# A nanobody against a phage gp6-like head-tail connector protein

The target was a phage gp6-like head-tail connector protein from Bacillaceae.

Target sequence: MDVQTIKTMLGITTDRHDAYLKEVIPLFIDFAKDYCNNKFLVNGEEKLPAGVKLFVAKAIEFNMSPSNLSGRSMGDVSYSFETELPETVMRHLKPYRILRVK

Starting nanobody, numbered sequentially rather than by an antibody scheme: QVQLVETGGGLVQPGGSLRLSCTASGFTFSDFNMRWVRQAPGKGLEWLSGIDSNDGSTTYADSVKGRFTISRDNAKNTLYLQMNSLQPDDTAVYFCAALTTTEGPDGLSATLRYYWGQGTQVTVSS

Co-folded model of the target and the binder:
């Protein structure tokens, strides 16, 4: 899943956010895999379900809002990143969640 | 405060080896998934490898599979990357990162925490 895919899904037509998108797309994919307890592998290759792709797009959209961008930049890898994602974003992952086996 | 400090970078000849370390403080290291990421000059970030906190499973990008080995020592709060068969295009700043998730009751919301170090330079000179 790449920057252009997210830009198409969110209707972004400029390059102003490309550095941010490059940083956060892998973060939200990692988050989705961890939350779902699922690596999304088909024949050893990553194949993200459409609902997981939608989650990534929605999480990015949520974090790009003016209230969530204030005082933060993801273009510099030296910064810590902490975010709380609301139920309306998290609901897209729930169908893919696998219970952990002890 | 949260800190991740990478060490072990340097100059190495093609075909050589390096071992990177990342020492963590300010959080419960054993609860976090750990990652190695690099940024070559003028390039974006490249995810390299990960090790999961819950089962110790490891993953690797195809570009480094078979050459790099991720490991962790929870007693020392330290993440490692053993890099073998280094080539000039492995030249980059190497960062460690720590990731964990905490969900609210019944999955109504979730908090993602992602911490980054300052990086260590690896230069492979042909």
């Amino acid at each position: 899943m790449d920057v252009q895919t997210i830009k198409t899904m969110l209707g972004i037509t400029t390059d102003r956010h490309d550095a941010y998108l490059k940083e956060v797309i892998p973060l939200f994919i990692d988050f989705a895999k961890d939350y779902c307890n699922n690596k999304f592998l088909v024949n050893g290759e990553e194949k993200l379900p459409a609902g997981v792709k939608l989650f990534v797009a929605k999480a990015i959209e949520f974090n790009m809002s003016p209230s969530n961008l204030s005082g933060r930049s993801m273009g510099d890898v030296s910064y810590s990143f902490e975010t709380e994602l609301p139920e309306t974003v998290m609901r897209h992952l729930k169908p893919y969640r696998i219970l952990r086996v002890k | 405060q949260v800190q991740l400090v990478e060490t072990g970078g340097g100059l190495v000849q093609p075909g050589g080896s390096l071992r990177l370390s990342c020492t963590a403080s300010g959080f419960t290291f054993s609860d976090f998934n750990m990652r190695w990421v690099r940024q070559a000059p003028g390039k974006g970030l490249e995810w390299l490898s990960g090790i999961d906190s819950n089962d110790g499973s490891t993953t690797y990008a195809d570009s480094v599979k078979g050459r790099f080995t991720i490991s962790r020592d929870n007693a020392k709060n330290t993440l490692y990357l053993q890099m073998n068969s280094l080539q000039p295009d492995d030249t980059a700043v190497y960062f460690c990162a720590a990731l964990t998730t905490t969900e609210g009751p019944d999955g109504l919301s979730a908090t993602l925490r992602y911490y980054w170090g300052q990086g260590t330079q690896v230069t492979v000179s042909s």

All the structures and shifts in binding described here were computed, and none was confirmed by measurement.

## CDR3 beside the target's strand

We begin with L112K+Y114F. Carrying this pair, the binder formed a predicted interaction far weaker than that of the running best, our starting design. In the binder's CDR3 loop, Leu112 had rested against target Phe31, Phe81 and Thr83, while Tyr114 lay on target Leu27 and hydrogen-bonded to Asp30. Both had also paired their backbones with the target's strand, at Thr83 and Phe81 respectively. The variant could not be placed reliably. A charge among aromatic rings or the missing tyrosine hydroxyl could have been responsible.

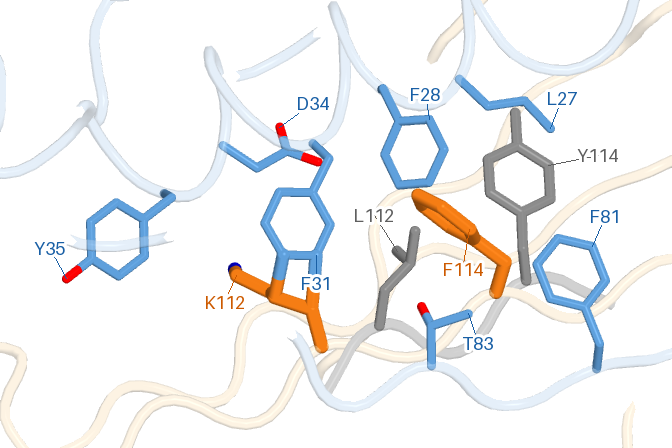
L112K+Y114F is shown with old side chains in gray, new ones in orange and target residues in blue, including Leu27, Phe31, Phe81 and Thr83. Only one of the repeated predictions is pictured each time, with dashes for its possible hydrogen bonds; some don't hold up in repeat predictions, and the text doesn't count them.

In round two, scoring of L112I placed it about level with the running best in predicted binding. Isoleucine kept the backbone bond and the packing on target Phe31 and Thr83, and traded Phe81 for Phe28 and Leu85. Elsewhere, binder Asp52 gained a salt bridge to target Arg100, while binder Leu45 left target Glu23. The site seemed to accept another hydrophobic side chain of the same size, but with no gain, leucine stayed.

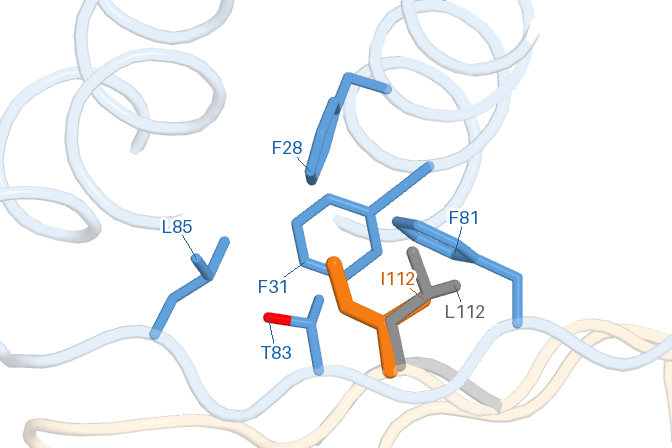
L112I is shown with target Phe28, Phe31, Phe81, Thr83 and Leu85.

Round three evaluated Y114E, and this binder was predicted to bind far more weakly than the running best. No dependable pose emerged. Glutamate removed the ring that had covered target Leu27 and would have put a negative charge beside target Asp30, so lost packing and repulsion were both plausible costs.

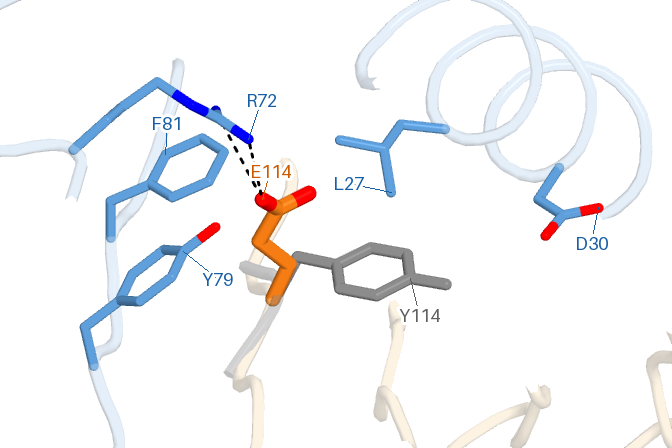
Y114E is shown with target Leu27, Asp30, Tyr79 and Phe81.

With A110F+Y114R in round four, the modelled interaction was far weaker than that of the running best. Binder Ala110 had touched target Met90 and made a backbone bond with Leu85. The variant's placement was uncertain, but phenylalanine may have crowded that spot, and arginine, though opposite in charge to target Asp30, may have been a poor substitute for a ring.

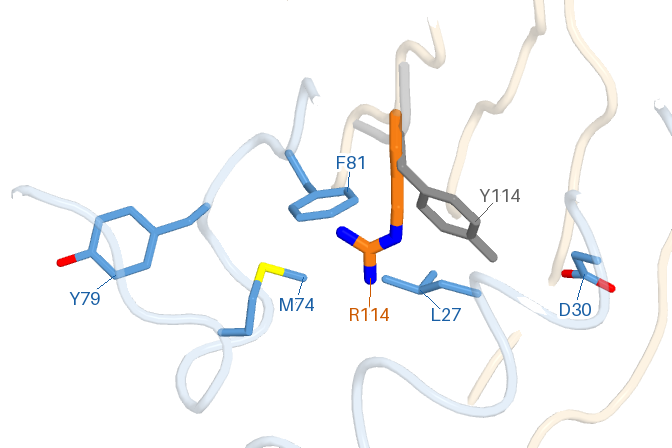
Y114R, laid onto the earlier design's pose, is shown with target Leu27, Asp30, Tyr79 and Phe81.

## Around target Asp30 and Asp34

In round five, scoring of L99W+Y114D put its predicted binding below the running best. Binder Leu99 had leaned on target Asp30, the same residue that binder Tyr114 hydrogen-bonded to. With no trustworthy structure, we can only suspect repulsion between the two aspartates, and tryptophan's own effect stayed unknown.

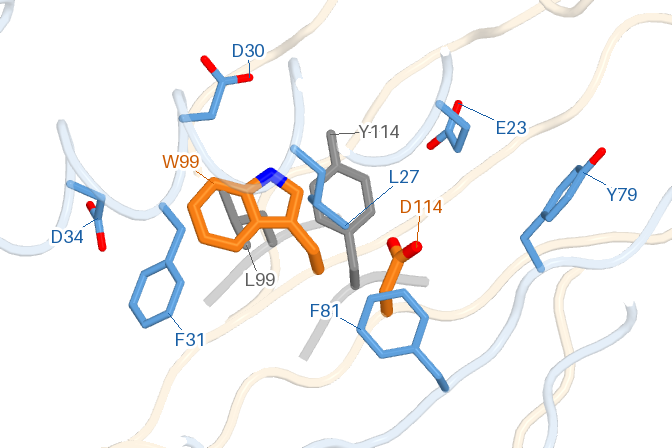
L99W+Y114D is shown with target Leu27, Asp30, Phe31 and Asp34.

Round six tested T101R+R113K, which was predicted to bind more weakly than the running best. Binder Thr101 had packed against target Phe31 and hydrogen-bonded to Asp34, and binder Arg113 had lain against target Glu82. The new contacts could not be assigned. Lysine preserved the charge at 113, while arginine may have been too long for 101, but neither was tried alone.

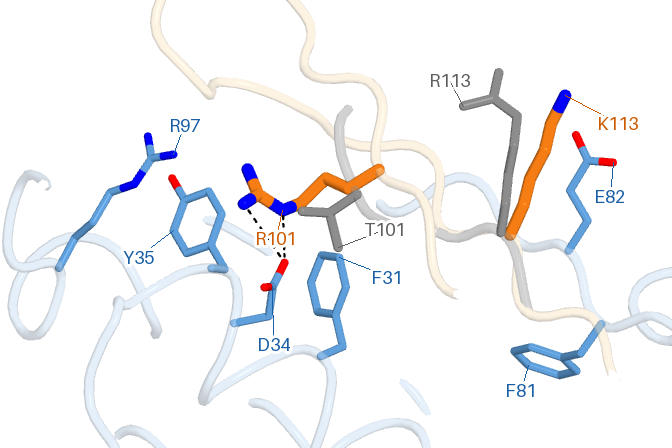
T101R+R113K is shown with target Phe31, Asp34, Tyr35 and Glu82.

Carrying L99Y+Y114K in round seven, the binder had a far weaker computed interaction than the running best. Its pose was unresolved, and it lacked the Tyr114 side chain that had engaged target Leu27 and Asp30. Acidic, basic and aromatic replacements had now all appeared in losing variants, suggesting that both ring and hydroxyl mattered, although only glutamate was tested by itself.

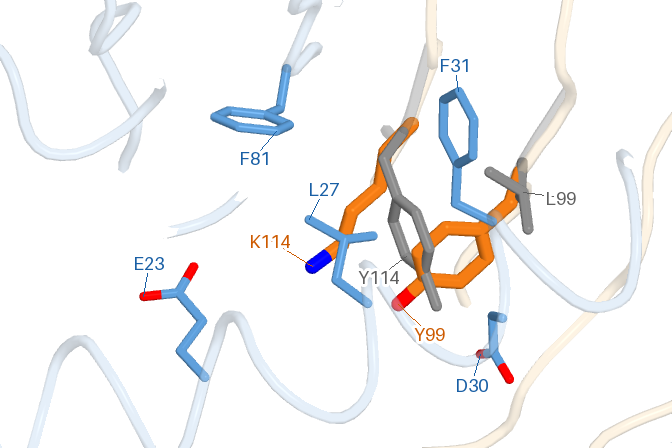
L99Y+Y114K is shown with target Leu27, Asp30, Phe31 and Phe81.

In round eight, the prediction placed N33I below the running best. Asn33, in the binder's CDR1, had hydrogen-bonded to target Asp34, and isoleucine merely rested against it. The likely cost was giving a carboxylate a greasy neighbor in place of a polar partner.

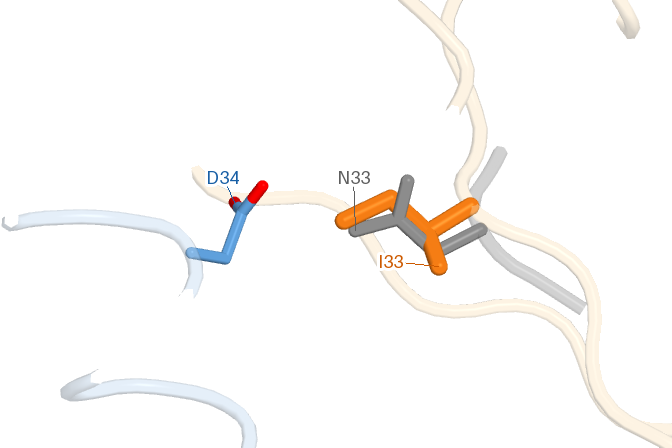
N33I is shown with target Asp34.

## The middle of CDR3

Round nine evaluated T111N, and binding was expected to be weaker than for the running best. Binder Thr111 had only grazed target Thr83 and Glu84, and the variant had no reliable placement, so the contacts did not explain this loss.

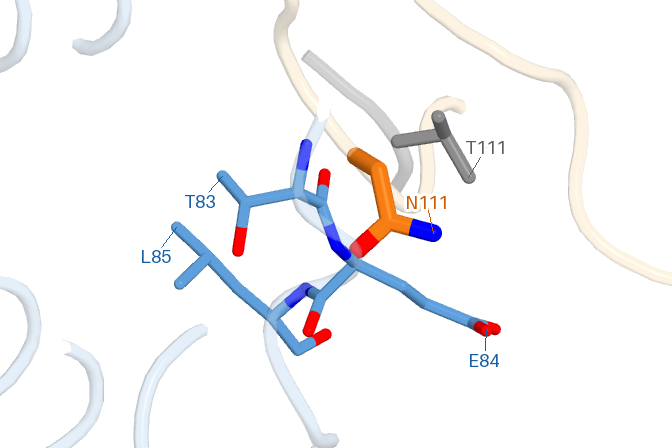
T111N, laid onto the earlier design's pose, is shown with target Thr83, Glu84 and Leu85.

With L112Y in round ten, the predicted interaction was far weaker than that of the running best. No convincing complex was found. The site by target Phe31 and Phe81 had accepted leucine and isoleucine, so tyrosine was probably too bulky, or too polar at its tip.

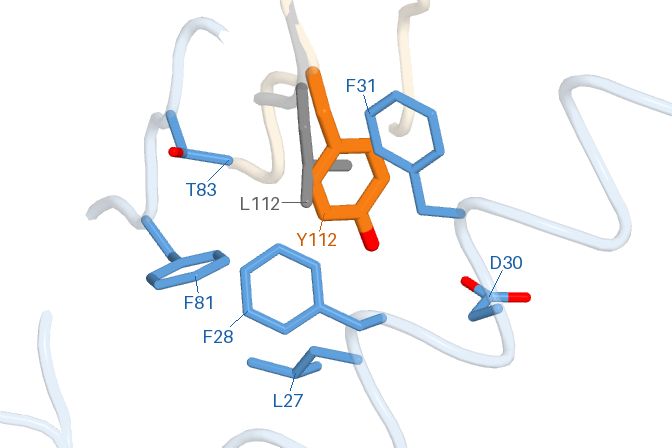
L112Y is shown with target Phe28, Phe31, Phe81 and Thr83.

In round eleven, scoring of R35N+T111S put its predicted binding below the running best. Binder Arg35 had formed a salt bridge with target Asp30, which a short, neutral asparagine could not reproduce. That was a plausible cause, but the pose was uncertain and serine at 111 may have contributed.

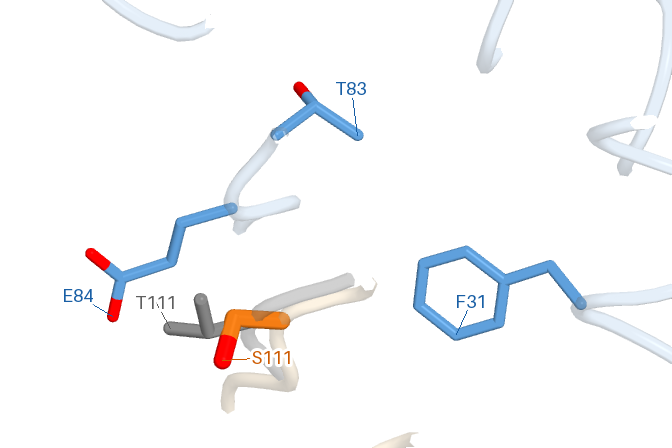
T111S is shown with target Phe31, Thr83 and Glu84.

Round twelve tested S109F+L112Y, predicted to bind far more weakly than the running best. Binder Ser109 had only brushed target Glu84 through Glu87 and Met90, and the variant could not be positioned with confidence. Tyrosine at 112 had already brought a large loss alone, so we learned little about phenylalanine. The starting design remained the running best.

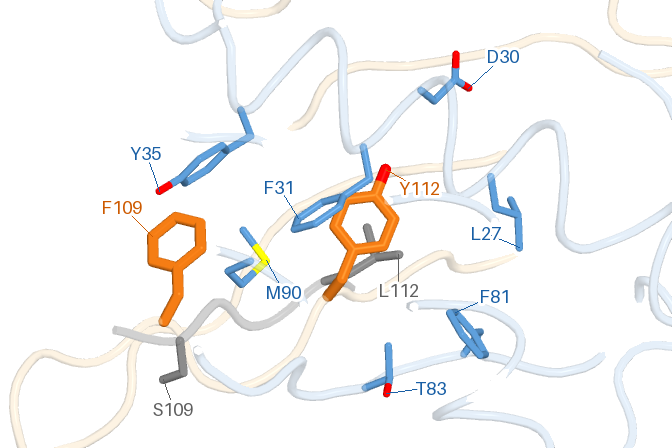
S109F+L112Y, laid onto the earlier design's pose, is shown with target Phe31, Tyr35, Phe81 and Met90.

Carrying L108Y+T111H in round thirteen, the binder formed a stronger predicted interaction than the running best. Tyr108 still lay against target Glu87, though without leucine's backbone bond. Where threonine had made little contact, His111 packed against target Glu82 and Glu84 and hydrogen-bonded to Glu82.

Elsewhere, binder Arg35 gained a salt bridge to target Asp34 and binder Trp47 a hydrogen bond to target Asp30, while binder Leu99 and Tyr115 left target Asp30 and Ser80 respectively. Polar rings may have suited this acidic stretch, but neither change could be credited alone. Both were carried forward.

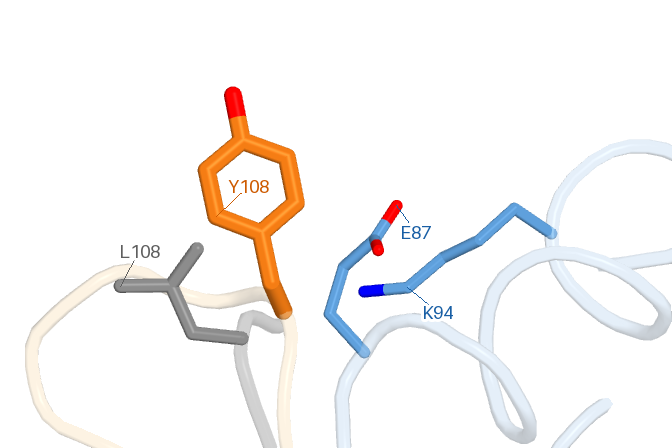
L108Y is shown with target Glu87 and Lys94.

## CDR2 and CDR3 across the interface

In round fourteen, scoring of S57W+L99F placed its predicted binding above the running best. In the binder's CDR2, Ser57 had hydrogen-bonded to target Lys39, whereas tryptophan spread over Lys39 and Leu41. Binder Leu99, by then against target Phe31 and Asp34, gave way to a phenylalanine against Asp30 and Asp34.

Binder Asp52 also gained a salt bridge to target Lys39, and binder Asn54 a hydrogen bond to target Asn37. Binder Trp47 now touched target Pro26, though the bonds that it and Arg35 had just acquired were lost. Broader packing by the rings may have outweighed those losses, but their separate effects were unknown. Both changes were kept.

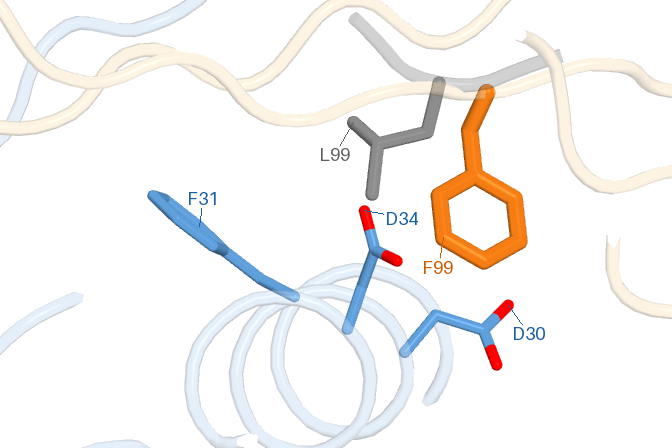
L99F is shown with target Asp30, Phe31 and Asp34.

Round fifteen evaluated H111T, and this binder was predicted to bind more strongly than the running best. By then, binder His111 touched target Thr83 and Glu84 but no longer hydrogen-bonded to Glu82. The restored threonine packed only against Glu84, so the contacts did not explain the gain. One possibility was that this beta-branched residue favored an extended backbone beside the target's strand, which would also fit the losses in variants with asparagine or serine. Histidine might then have been a passenger in round thirteen. Threonine was carried forward.

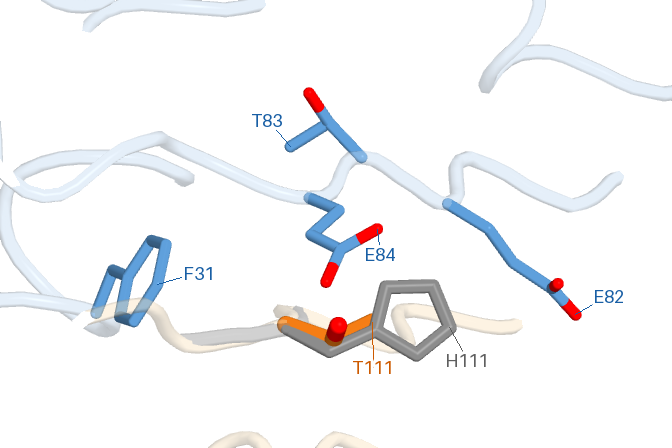
H111T is shown with target Glu82, Thr83 and Glu84.

With F99M in round sixteen, the modelled interaction was far weaker than that of the running best. Methionine still touched target Asp30 and Asp34 and added Phe31, and binder Arg113 gained a salt bridge to target Glu82. However, binder Tyr114 lost its hydrogen bond to target Asp30, and binder Ala110 and Thr111 came away from target Phe31 and Glu84 respectively. The rigid ring may have supported the loop in a way that flexible methionine could not. Phenylalanine stayed.

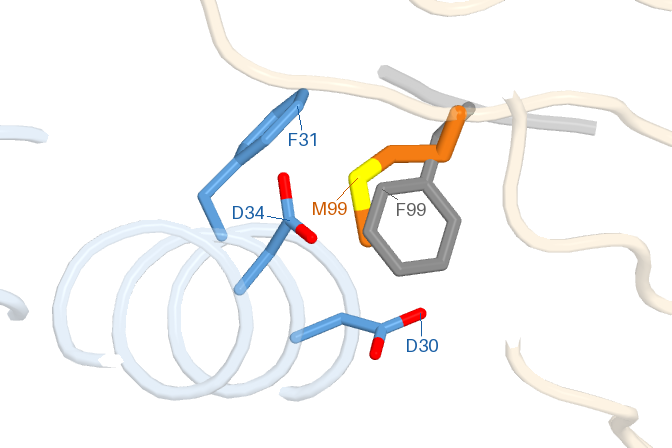
F99M is shown with target Asp30, Phe31 and Asp34.

## The whole interface

The best design overall came from round fifteen. It differed from the start by S57W+L99F+L108Y, had a confidently modelled interface, and was predicted to bind far more strongly.

Final sequence: QVQLVETGGGLVQPGGSLRLSCTASGFTFSDFNMRWVRQAPGKGLEWLSGIDSNDGWTTYADSVKGRFTISRDNAKNTLYLQMNSLQPDDTAVYFCAAFTTTEGPDGYSATLRYYWGQGTQVTVSS

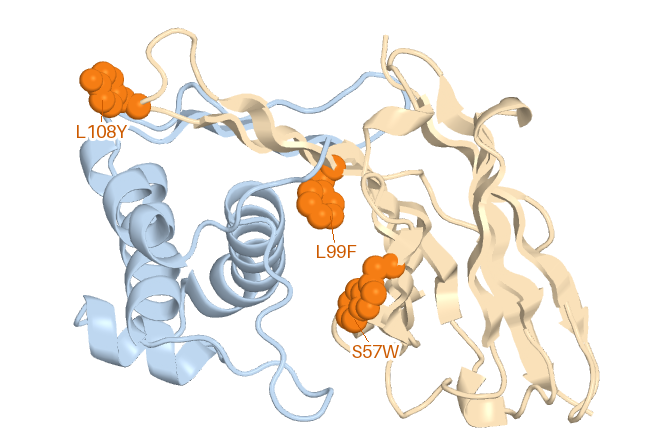
The final complex is shown with the target in pale blue, the binder in pale orange and the side chains of S57W+L99F+L108Y as orange spheres.

So what did this target want from a binder? The predictions favored a CDR3 whose backbone paired with target Leu85, Thr83 and Phe81 through binder positions 110, 112 and 114. They favored leucine or isoleucine at 112, against target Phe31, and tyrosine at 114, reaching both Leu27 and Asp30. Threonine fared best at 111, and the small alanine at 110 was retained.

Around that core, the predictions favored polar partners for target Asp30 and Asp34, supplied by binder Asn33, Arg35 and Thr101. They preferred phenylalanine to methionine at binder position 99. Tryptophan at 57 and tyrosine at 108 also belonged to the favored design, though each arrived as part of a pair.

The predictions argued most directly against tyrosine at binder position 112, glutamate at 114, methionine at 99, asparagine at 111 and isoleucine at 33. The paired changes added a more tentative warning against putting a charge at 112, replacing Tyr114 at all, or giving up the salt bridge from Arg35.